# Side-chain substitutions in an antibody Fv against a Patulibacter tautomerase-domain protein

A surface that mixes opposite charges, exposed backbone and small nonpolar patches poses a chemical problem: a binder must cover it while compensating the polar groups that it removes from water. The site considered here, on a 4-oxalocrotonate tautomerase domain-containing protein from Patulibacter, presented this mixture across loops, helices and a short stretch of strand. All structures and outcomes came from computation, and none was measured in the laboratory.

Target sequence: MPILHVRALPTHDPTDVRSVVEGLCEDVAAATGIALAEISVTWTWLAAGHYATGGTAGAAQAEDEHPILVDVLVADRHPQERIERLLLAVADGLGRRTEVTRENVVVTAVPVRSGHVLGRGRIERW

Starting Fv: VH: EVKLEESGGGLVQPGGSMKLSCAASGFKFGETFMDWVRQSPEKGLEWVAEIQTKGLSYATNYAESVKGRFTISRDDSRSVVYLQMNNLKPEDTGIYYCTGKLLLYWGQGTTLTVSS VL: DIVLTQSPASLAVSLGQRATISCRASESLFDDNLSQLNWFQQKAGQPPKFLIYAAEILVSGVPARFSGSGSGTDFSLIIHPVEEDDTAVYFCQQSLSDVWTFGGGTKLEIK

The predicted pose of the binder on its target:
């Protein structure tokens, strides 16, 4: 862990999702020092009209109306400064790897308490 | 500005070999899947091969008609993609396009003629 | 391989009118909330140009007079109003499978 869940409307140009999700893993590792093997990213395309911002539903990513949404599940043992680097790395990574600007990305940290993750057959504690 | 410039086409006899090159600029080549697409009057547009990125272990896919004869490769340090074509057949004749970013980027093409 | 059948093979349309080009897939192209069907334009002596992806999404810089519709197996490219610059061959292409395929093309001519 961390685990990133990305939700997006279709972009104006095709997005190579496999390359983007792999690159985000690398970006987070580089920014935080968290081991690459601990980082997971999922990507979900939202159907046209299945996302509204400010009461307006859209068919595709707009420059400033339909941000990409990212929830980051992250262990609550990290210092605040590392969490901030993580969030910035996600927004910057999406901005470099897609046509969506970093300002049109919303990243939310969701802290996870020790003992609330089952991974590789073990309850993870910190 | 995105540029893709193919080279290496020409006339070759059946059973011969040819290597195509494509020089890329104006985009993040190392983060981009690259493809070859060919075109002929008889078969129209035909996807030939794909090569993925370093992070995906440079995985490749091929059209069945070229499998075992063609090899796609890339050099990320020089931003070049290659197509090695062996045991060429008359049906391989056509214009070969270098493409990138899921067919968003296209070069002008290089012509291969396989004639006995 | 997924077969894409375009109709008509050629089409002549008066300036300012509507052109409709059809593409039918041999199996459903719906996957991951999107239809994996793309449209390309090729003018004489030029490489293909990407127009529309995911059946209906205009690629950056493509004029709004181009639109796409359809889902599953039946798709349409619509050009309205048609301009002289639209003389070209139009291809559909599927990206659902690892082996991408193209339709046979539809030639559009302006009367």
């Amino acid at each position: 862990m961390p685990i990133l869940h990305v939700r997006a409307l279709p972009t104006h140009d095709p997005t190579d999702v496999r390359s983007v999700v792999e690159g985000l893993c690398e970006d987070v590792a580089a920014a935080t020092g968290i081991a690459l093997a601990e980082i997971s990213v999922t990507w979900t395309w939202l159907a046209a009209g299945h996302y509204a911002t400010g009461g307006t539903a859209g068919a595709a990513q707009a420059e400033d109306e339909h941000p990409i949404l990212v929830d980051v599940l992250v262990a609550d043992r990290h210092p605040q400064e590392r969490i901030e680097r993580l969030l910035l790395a996600v927004a910057d990574g999406l901005g470099r790897r897609t046509e969506v600007t970093r300002e049109n990305v919303v990243v939310t940290a969701v802290p996870v308490r020790s003992g609330h993750v089952l991974g590789r057959g073990r309850i993870e504690r910190w | 500005e995105v540029k893709l410039e193919e080279s290496g086409g020409g006339l070759v006899q059946p059973g011969g070999s040819m290597k195509l090159s494509c020089a890329a600029s104006g985009f993040k080549f190392g983060e981009t899947f690259m493809d070859w697409v060919r075109q002929s009057p008889e078969k129209g547009l035909e996807w030939v091969a794909e090569i993925q990125t370093k992070g995906l272990s440079y995985a490749t896919n091929y059209a069945e008609s070229v499998k075992g004869r063609f090899t796609i490769s890339r050099d990320d340090s020089r931003s070049v993609v290659y197509l090695q074509m062996n045991n060429l057949k008359p049906e391989d004749t056509g214009i070969y396009y270098c493409t990138g970013k899921l067919l968003l980027y296209w070069g002008q093409g290089t012509t291969l003629t396989v004639s006995s | 391989d997924i077969v894409l059948t375009q109709s008509p093979a050629s089409l002549a349309v008066s300036l300012g009118q509507r052109a409709t080009i059809s593409c039918r897939a041999s199996e459903s192209l719906f996957d991951d909330n999107l239809s994996q069907l793309n449209w390309f334009q090729q003018k004489a002596g030029q490489p293909p140009k990407f127009l529309i992806y995911a059946a209906e999404i205009l690629v950056s810089g493509v004029p709004a007079r181009f639109s796409g519709s359809g889902s599953g197996t039946d798709f349409s490219l619509i050009i309205h109003p048609v301009e002289e610059d639209d003389t070209a061959v139009y291809f559909c292409q599927q990206s659902l499978s690892d082996v991408w395929t193209f339709g046979g093309g539809t030639k559009l001519e302006i009367k």

The prefixes H: and L: mark the binder's heavy and light chains, and target residues have no prefix. Numbering is sequential along each chain.

## 1. Candidate at L:Glu56

Changing L:glutamate 56 to leucine weakened predicted binding relative to the starting design. This CDR-L2 glutamate had made no consistent contact with the target, and the leucine variant could not be placed reliably, so the contacts did not explain the loss. The glutamate was kept.

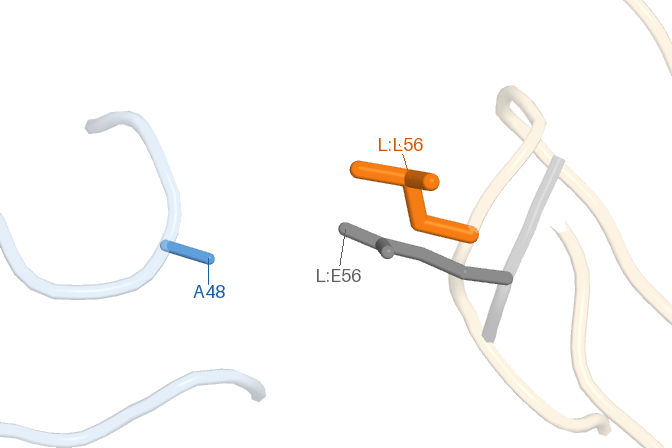
L:glutamate 56 to leucine is shown near target Ala48, with the old side chain in gray, the new one in orange and the target in blue. These views use one predicted model apiece and draw its polar contacts as dashes; only those that persist from model to model count as bonds in the text.

## 2. Candidate at H:Glu31, H:Phe33 and L:Ser60

The combination of H:glutamate 31 to lysine, H:phenylalanine 33 to serine and L:serine 60 to tyrosine was expected to hurt greatly and was discarded. In the starting CDR-H1, H:Glu31 formed a salt bridge with Arg97 and hydrogen-bonded through its own backbone to Ser19, while H:Phe33 lay against Asp16 and Arg18. In CDR-L2, both the backbone and side chain of L:Ser60 hydrogen-bonded to Asp13.

The candidate gave no dependable binding geometry. Charge reversal beside Arg97, loss of the aromatic ring and crowding at Asp13 were all plausible causes, but they could not be separated.

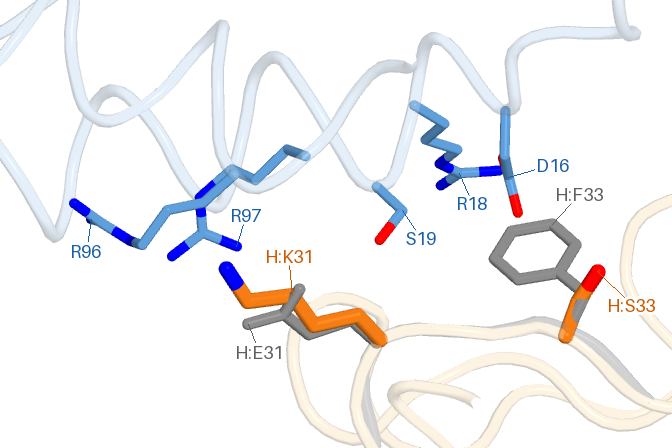
H:glutamate 31 to lysine and H:phenylalanine 33 to serine are overlaid on the earlier design's pose, with target Asp16, Arg18, Ser19, Arg96 and Arg97.

## 3. Candidate at H:Glu31

Predicted binding was much weaker after the single substitution of H:glutamate 31 to asparagine, and the starting design remained in place. The new complex was too uncertain for contacts to be assigned. Asparagine is shorter than glutamate and neutral, so losing the salt bridge to Arg97 was a likely cause.

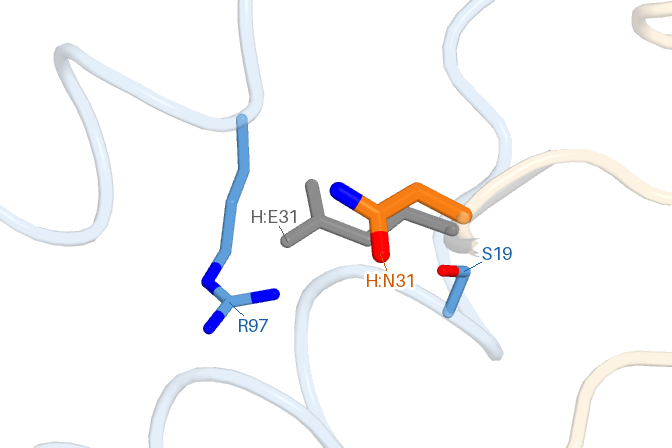
H:glutamate 31 to asparagine is shown with target Ser19 and Arg97.

## 4. Candidate at L:Tyr53

Changing L:tyrosine 53 to histidine made predicted binding much stronger. This framework tyrosine had rested along the target loop from Thr11 to Pro14, hydrogen-bonding to the backbone and side chain of Thr11. Histidine bonded to the backbone of both Thr11 and His12 and stayed against Asp13 and Pro14. Nearby, L:Ile57 gained contact with His12.

The smaller ring, whose nitrogens can donate or accept hydrogen bonds, probably matched the loop's exposed backbone more closely. This candidate became the best design so far.

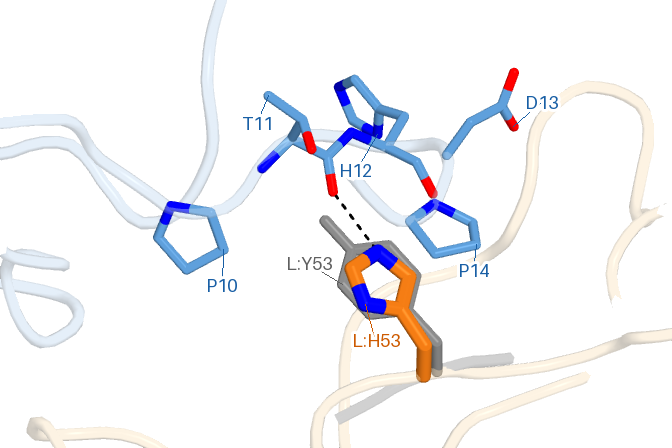
L:tyrosine 53 to histidine is shown beside target Pro10, Thr11, His12, Asp13 and Pro14.

## 5. Candidate at H:Thr32, H:Lys101 and L:Val59

Together, H:threonine 32 to methionine, H:lysine 101 to tyrosine and L:valine 59 to glutamine sharply weakened predicted binding. The original residues had only grazed the target: H:Thr32 in CDR-H1 at Asp16, H:Lys101 in CDR-H3 at Pro14, and L:Val59 in CDR-L2 at His12 and Asp13. No trustworthy arrangement emerged for the variant. The bulkier side chains may have disturbed the binding loops, but no single substitution could be blamed, and none was kept.

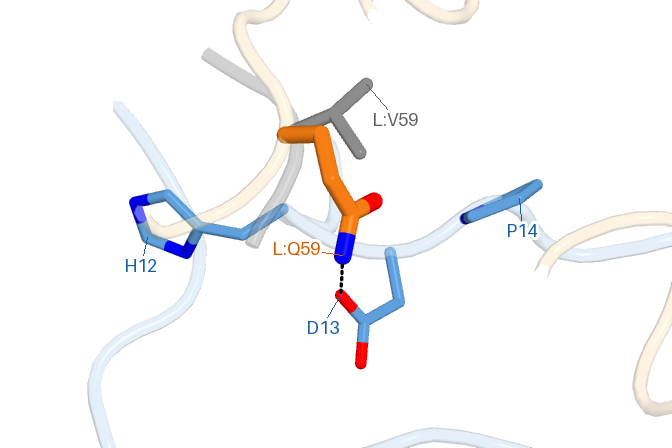
L:valine 59 to glutamine is shown with target His12, Asp13 and Pro14.

## 6. Candidate at H:Glu31

The substitution of H:glutamate 31 to tyrosine was expected to hurt and was not adopted. The hydrogen bond from the binder's backbone to Ser19 survived, and the ring lay against Arg97, but the salt bridge was gone. Taken with the asparagine result, this suggested that Arg97 was better served by a negative charge than by a neutral polar or aromatic partner.

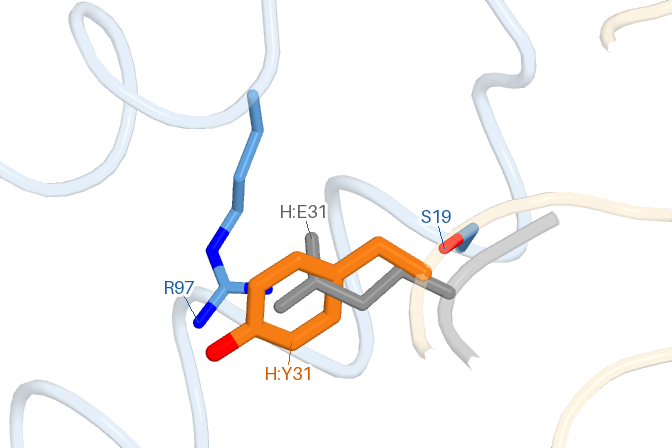
H:glutamate 31 to tyrosine is shown with target Ser19 and Arg97.

## 7. Candidate at H:Leu56

Predicted binding was stronger on changing H:leucine 56 to phenylalanine. The CDR-H2 leucine had contacted Arg18, whereas phenylalanine reached both Arg18 and Glu22, a helical turn apart. The broad ring probably covered more of the aliphatic stems of these charged residues. Although H:Lys28 lost a hydrogen bond to the Arg96 backbone, the substitution was carried forward alongside L:His53.

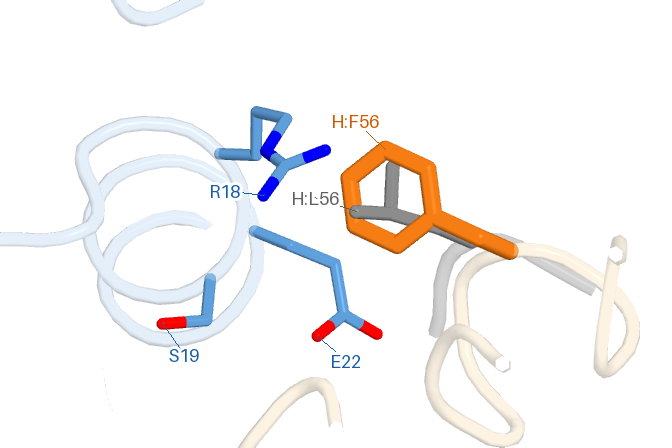
H:leucine 56 to phenylalanine is shown with target Arg18, Ser19 and Glu22.

## 8. Candidate at H:Thr53, H:Lys101 and L:Asp32

Combining H:threonine 53 to isoleucine, H:lysine 101 to arginine and L:aspartate 32 to asparagine was expected to help. The old residues had made only marginal contact with Glu22, Pro14 and Trp45, respectively. Afterwards, H:Ile53 in CDR-H2 sat against Ser19, and H:Arg101 hydrogen-bonded to the Pro14 backbone. L:Asn32 in CDR-L1 lay against Trp45 and bonded to its backbone. A close approach between the positive charges of H:Lys28 and Arg96 also disappeared.

Arginine's reach and asparagine's neutral amide may both have suited exposed backbone, although the gain could not be assigned to any one change. All three entered the best design so far.

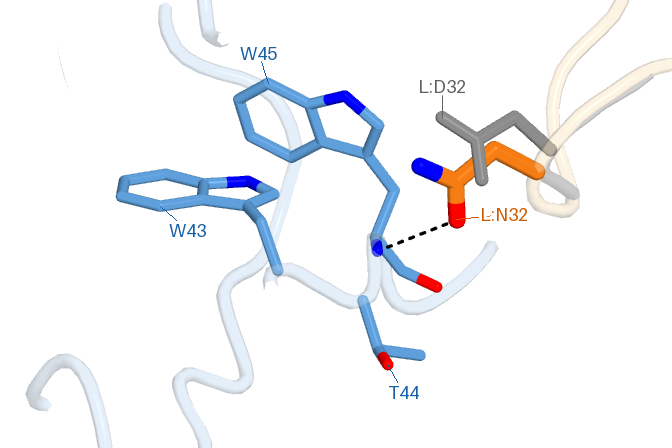
L:aspartate 32 to asparagine is shown beside target Trp43, Thr44 and Trp45.

## 9. Candidate at H:Phe33

Changing H:phenylalanine 33 to tyrosine gave weaker predicted binding. Phenylalanine by then rested on Arg18 alone, while tyrosine also touched Asp16 and Ser19, so wider contact brought no benefit. The added hydroxyl may have been partly buried without gaining a hydrogen bond to the target. Phenylalanine was retained.

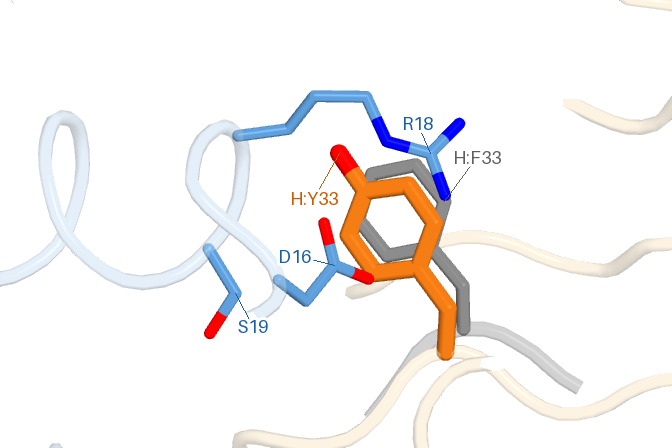
H:phenylalanine 33 to tyrosine is shown with target Asp16, Arg18 and Ser19.

## 10. Candidate at L:Leu58

Predicted binding was essentially unchanged by L:leucine 58 to isoleucine. Both isomers merely brushed His12 from CDR-L2, consistent with a peripheral position where branching mattered little. The leucine stayed.

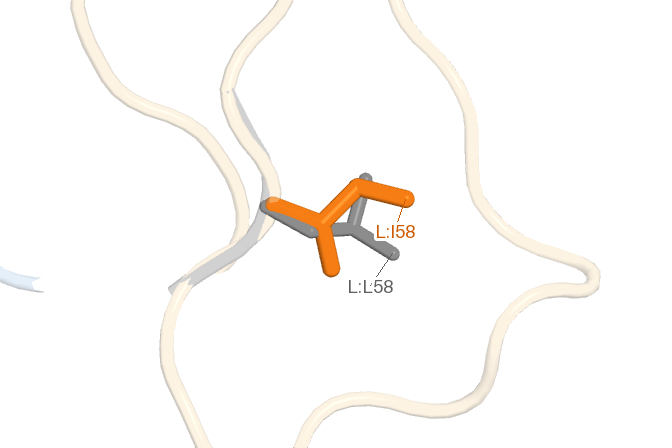
L:leucine 58 to isoleucine is shown with no target residue near enough to be drawn.

## 11. Candidate at H:Leu104

Shortening H:leucine 104 to alanine was expected to hurt. The CDR-H3 leucine had covered Asp13 and Pro14, whereas alanine kept no stable contact. Elsewhere, H:Phe33 gained contact with Ser19, and H:Lys28 came close to the similarly charged Arg96. The loss of nonpolar packing against the proline-bearing loop was the simplest explanation, and the candidate was set aside.

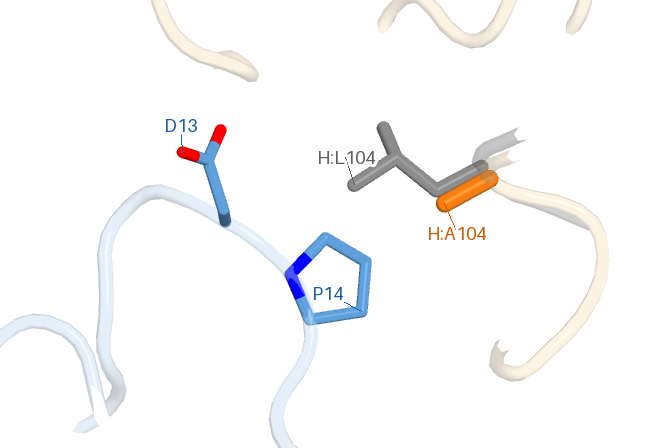
H:leucine 104 to alanine is shown with target Asp13 and Pro14.

## 12. Candidate at H:Glu31, H:Phe33 and H:Gly55

With H:glutamate 31 to leucine, H:phenylalanine 33 to asparagine and H:glycine 55 to arginine, predicted binding was far weaker. H:Leu31 lost the links to Ser19 and Arg97, and H:Asn33 traded packing against Arg18 for a hydrogen bond to Asp16. In CDR-H2, where glycine had scarcely reached Glu22, H:Arg55 lay along Glu22 and Glu26, bonding to the backbone of the former and forming a salt bridge with the latter.

Also lost were the salt bridge from H:Glu50 to Arg18, the contact of H:Ile53 with Ser19 and the bond from H:Arg101 to Pro14. The new interactions apparently could not offset this disruption, though the arginine's own effect remained unknown. None of the substitutions was kept.

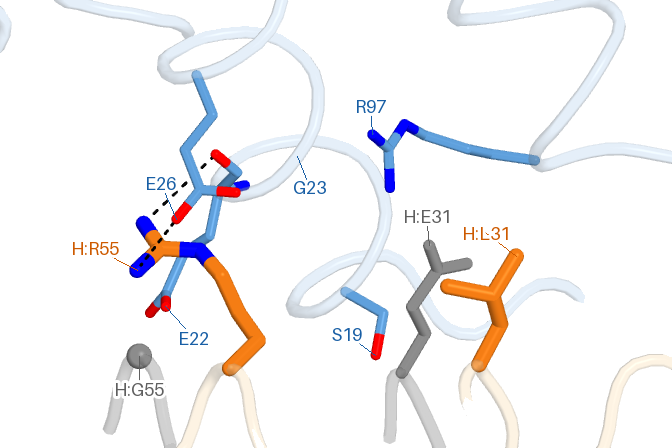
H:glycine 55 to arginine and H:glutamate 31 to leucine are shown with target Ser19, Glu22, Gly23, Glu26 and Arg97.

## 13. Candidate at H:Gly55

Changing H:glycine 55 to glutamate left predicted binding about the same. The new side chain settled against Glu22 but brought its negative charge near Glu26, and Ser19 lost both its bond to the H:Glu31 backbone and its contact with H:Ile53. The added packing may have roughly balanced these costs. Glycine was retained.

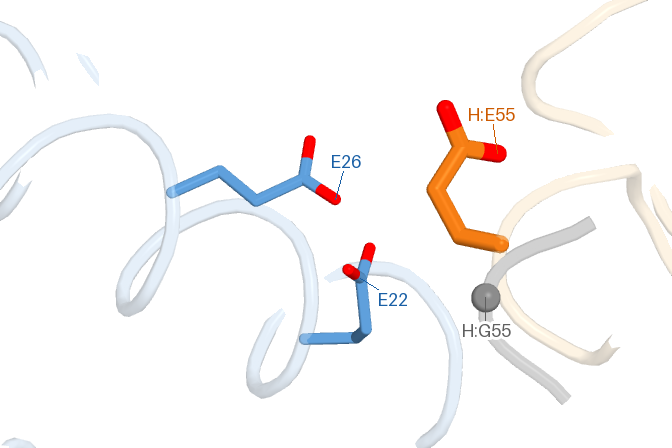
H:glycine 55 to glutamate is shown with target Glu22 and Glu26.

## 14. Candidate at H:Phe33

The substitution of H:phenylalanine 33 to valine was expected to hurt severely and was rejected. Valine no longer lay against Arg18 and only skimmed Asp16, and the salt bridge between H:Glu50 and Arg18 was lost. That bridge had also vanished in the candidate containing H:Asn33, suggesting that the aromatic ring helped position Arg18 for its acidic partner.

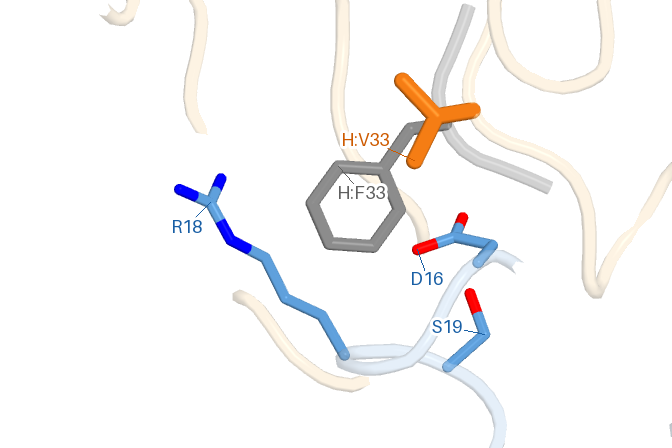
H:phenylalanine 33 to valine is shown with target Asp16, Arg18 and Ser19.

## The resulting design and the preferences of the site

Candidate 8 was the best overall, with a confidently modelled interface and much stronger predicted binding than the starting Fv. It differed from the start by H:Ile53, H:Phe56, H:Arg101, L:Asn32 and L:His53.

Final Fv: VH: EVKLEESGGGLVQPGGSMKLSCAASGFKFGETFMDWVRQSPEKGLEWVAEIQIKGFSYATNYAESVKGRFTISRDDSRSVVYLQMNNLKPEDTGIYYCTGRLLLYWGQGTTLTVSS VL: DIVLTQSPASLAVSLGQRATISCRASESLFDNNLSQLNWFQQKAGQPPKFLIHAAEILVSGVPARFSGSGSGTDFSLIIHPVEEDDTAVYFCQQSLSDVWTFGGGTKLEIK

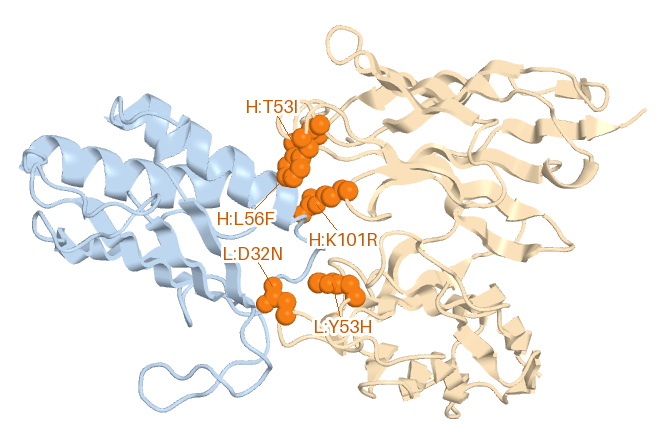
The whole final complex is shown with the target in pale blue, the binder in pale orange and the side chains that differ from the start as orange spheres.

Along the target loop from Pro10 to Pro14, the predictions favored backbone hydrogen bonds surrounded by nonpolar packing. The compact polar ring of L:His53 was strongly preferred to tyrosine, and the bulk of H:Leu104 to alanine. H:Leu102, L:Phe50 and L:Ile57 added packing, while H:Arg101 and L:Ser60 supplied hydrogen bonds. At Trp45, L:Asn32 and L:Asn33 bonded to the backbone and L:Leu34 provided nonpolar contact. These supporting positions were not tested singly.

On the helices, the predictions favored acidic partners for the arginines, with H:Glu31 facing Arg97 and H:Glu50 facing Arg18, and the rings of H:Phe33 and H:Phe56 lying against Arg18. They argued against removing the charge of H:Glu31, shrinking or hydroxylating H:Phe33, and truncating H:Leu104. Leucine in place of L:Glu56 was also disfavored, for no evident reason, whereas the single substitutions at L:Leu58 and H:Gly55 were tolerated without predicted gain.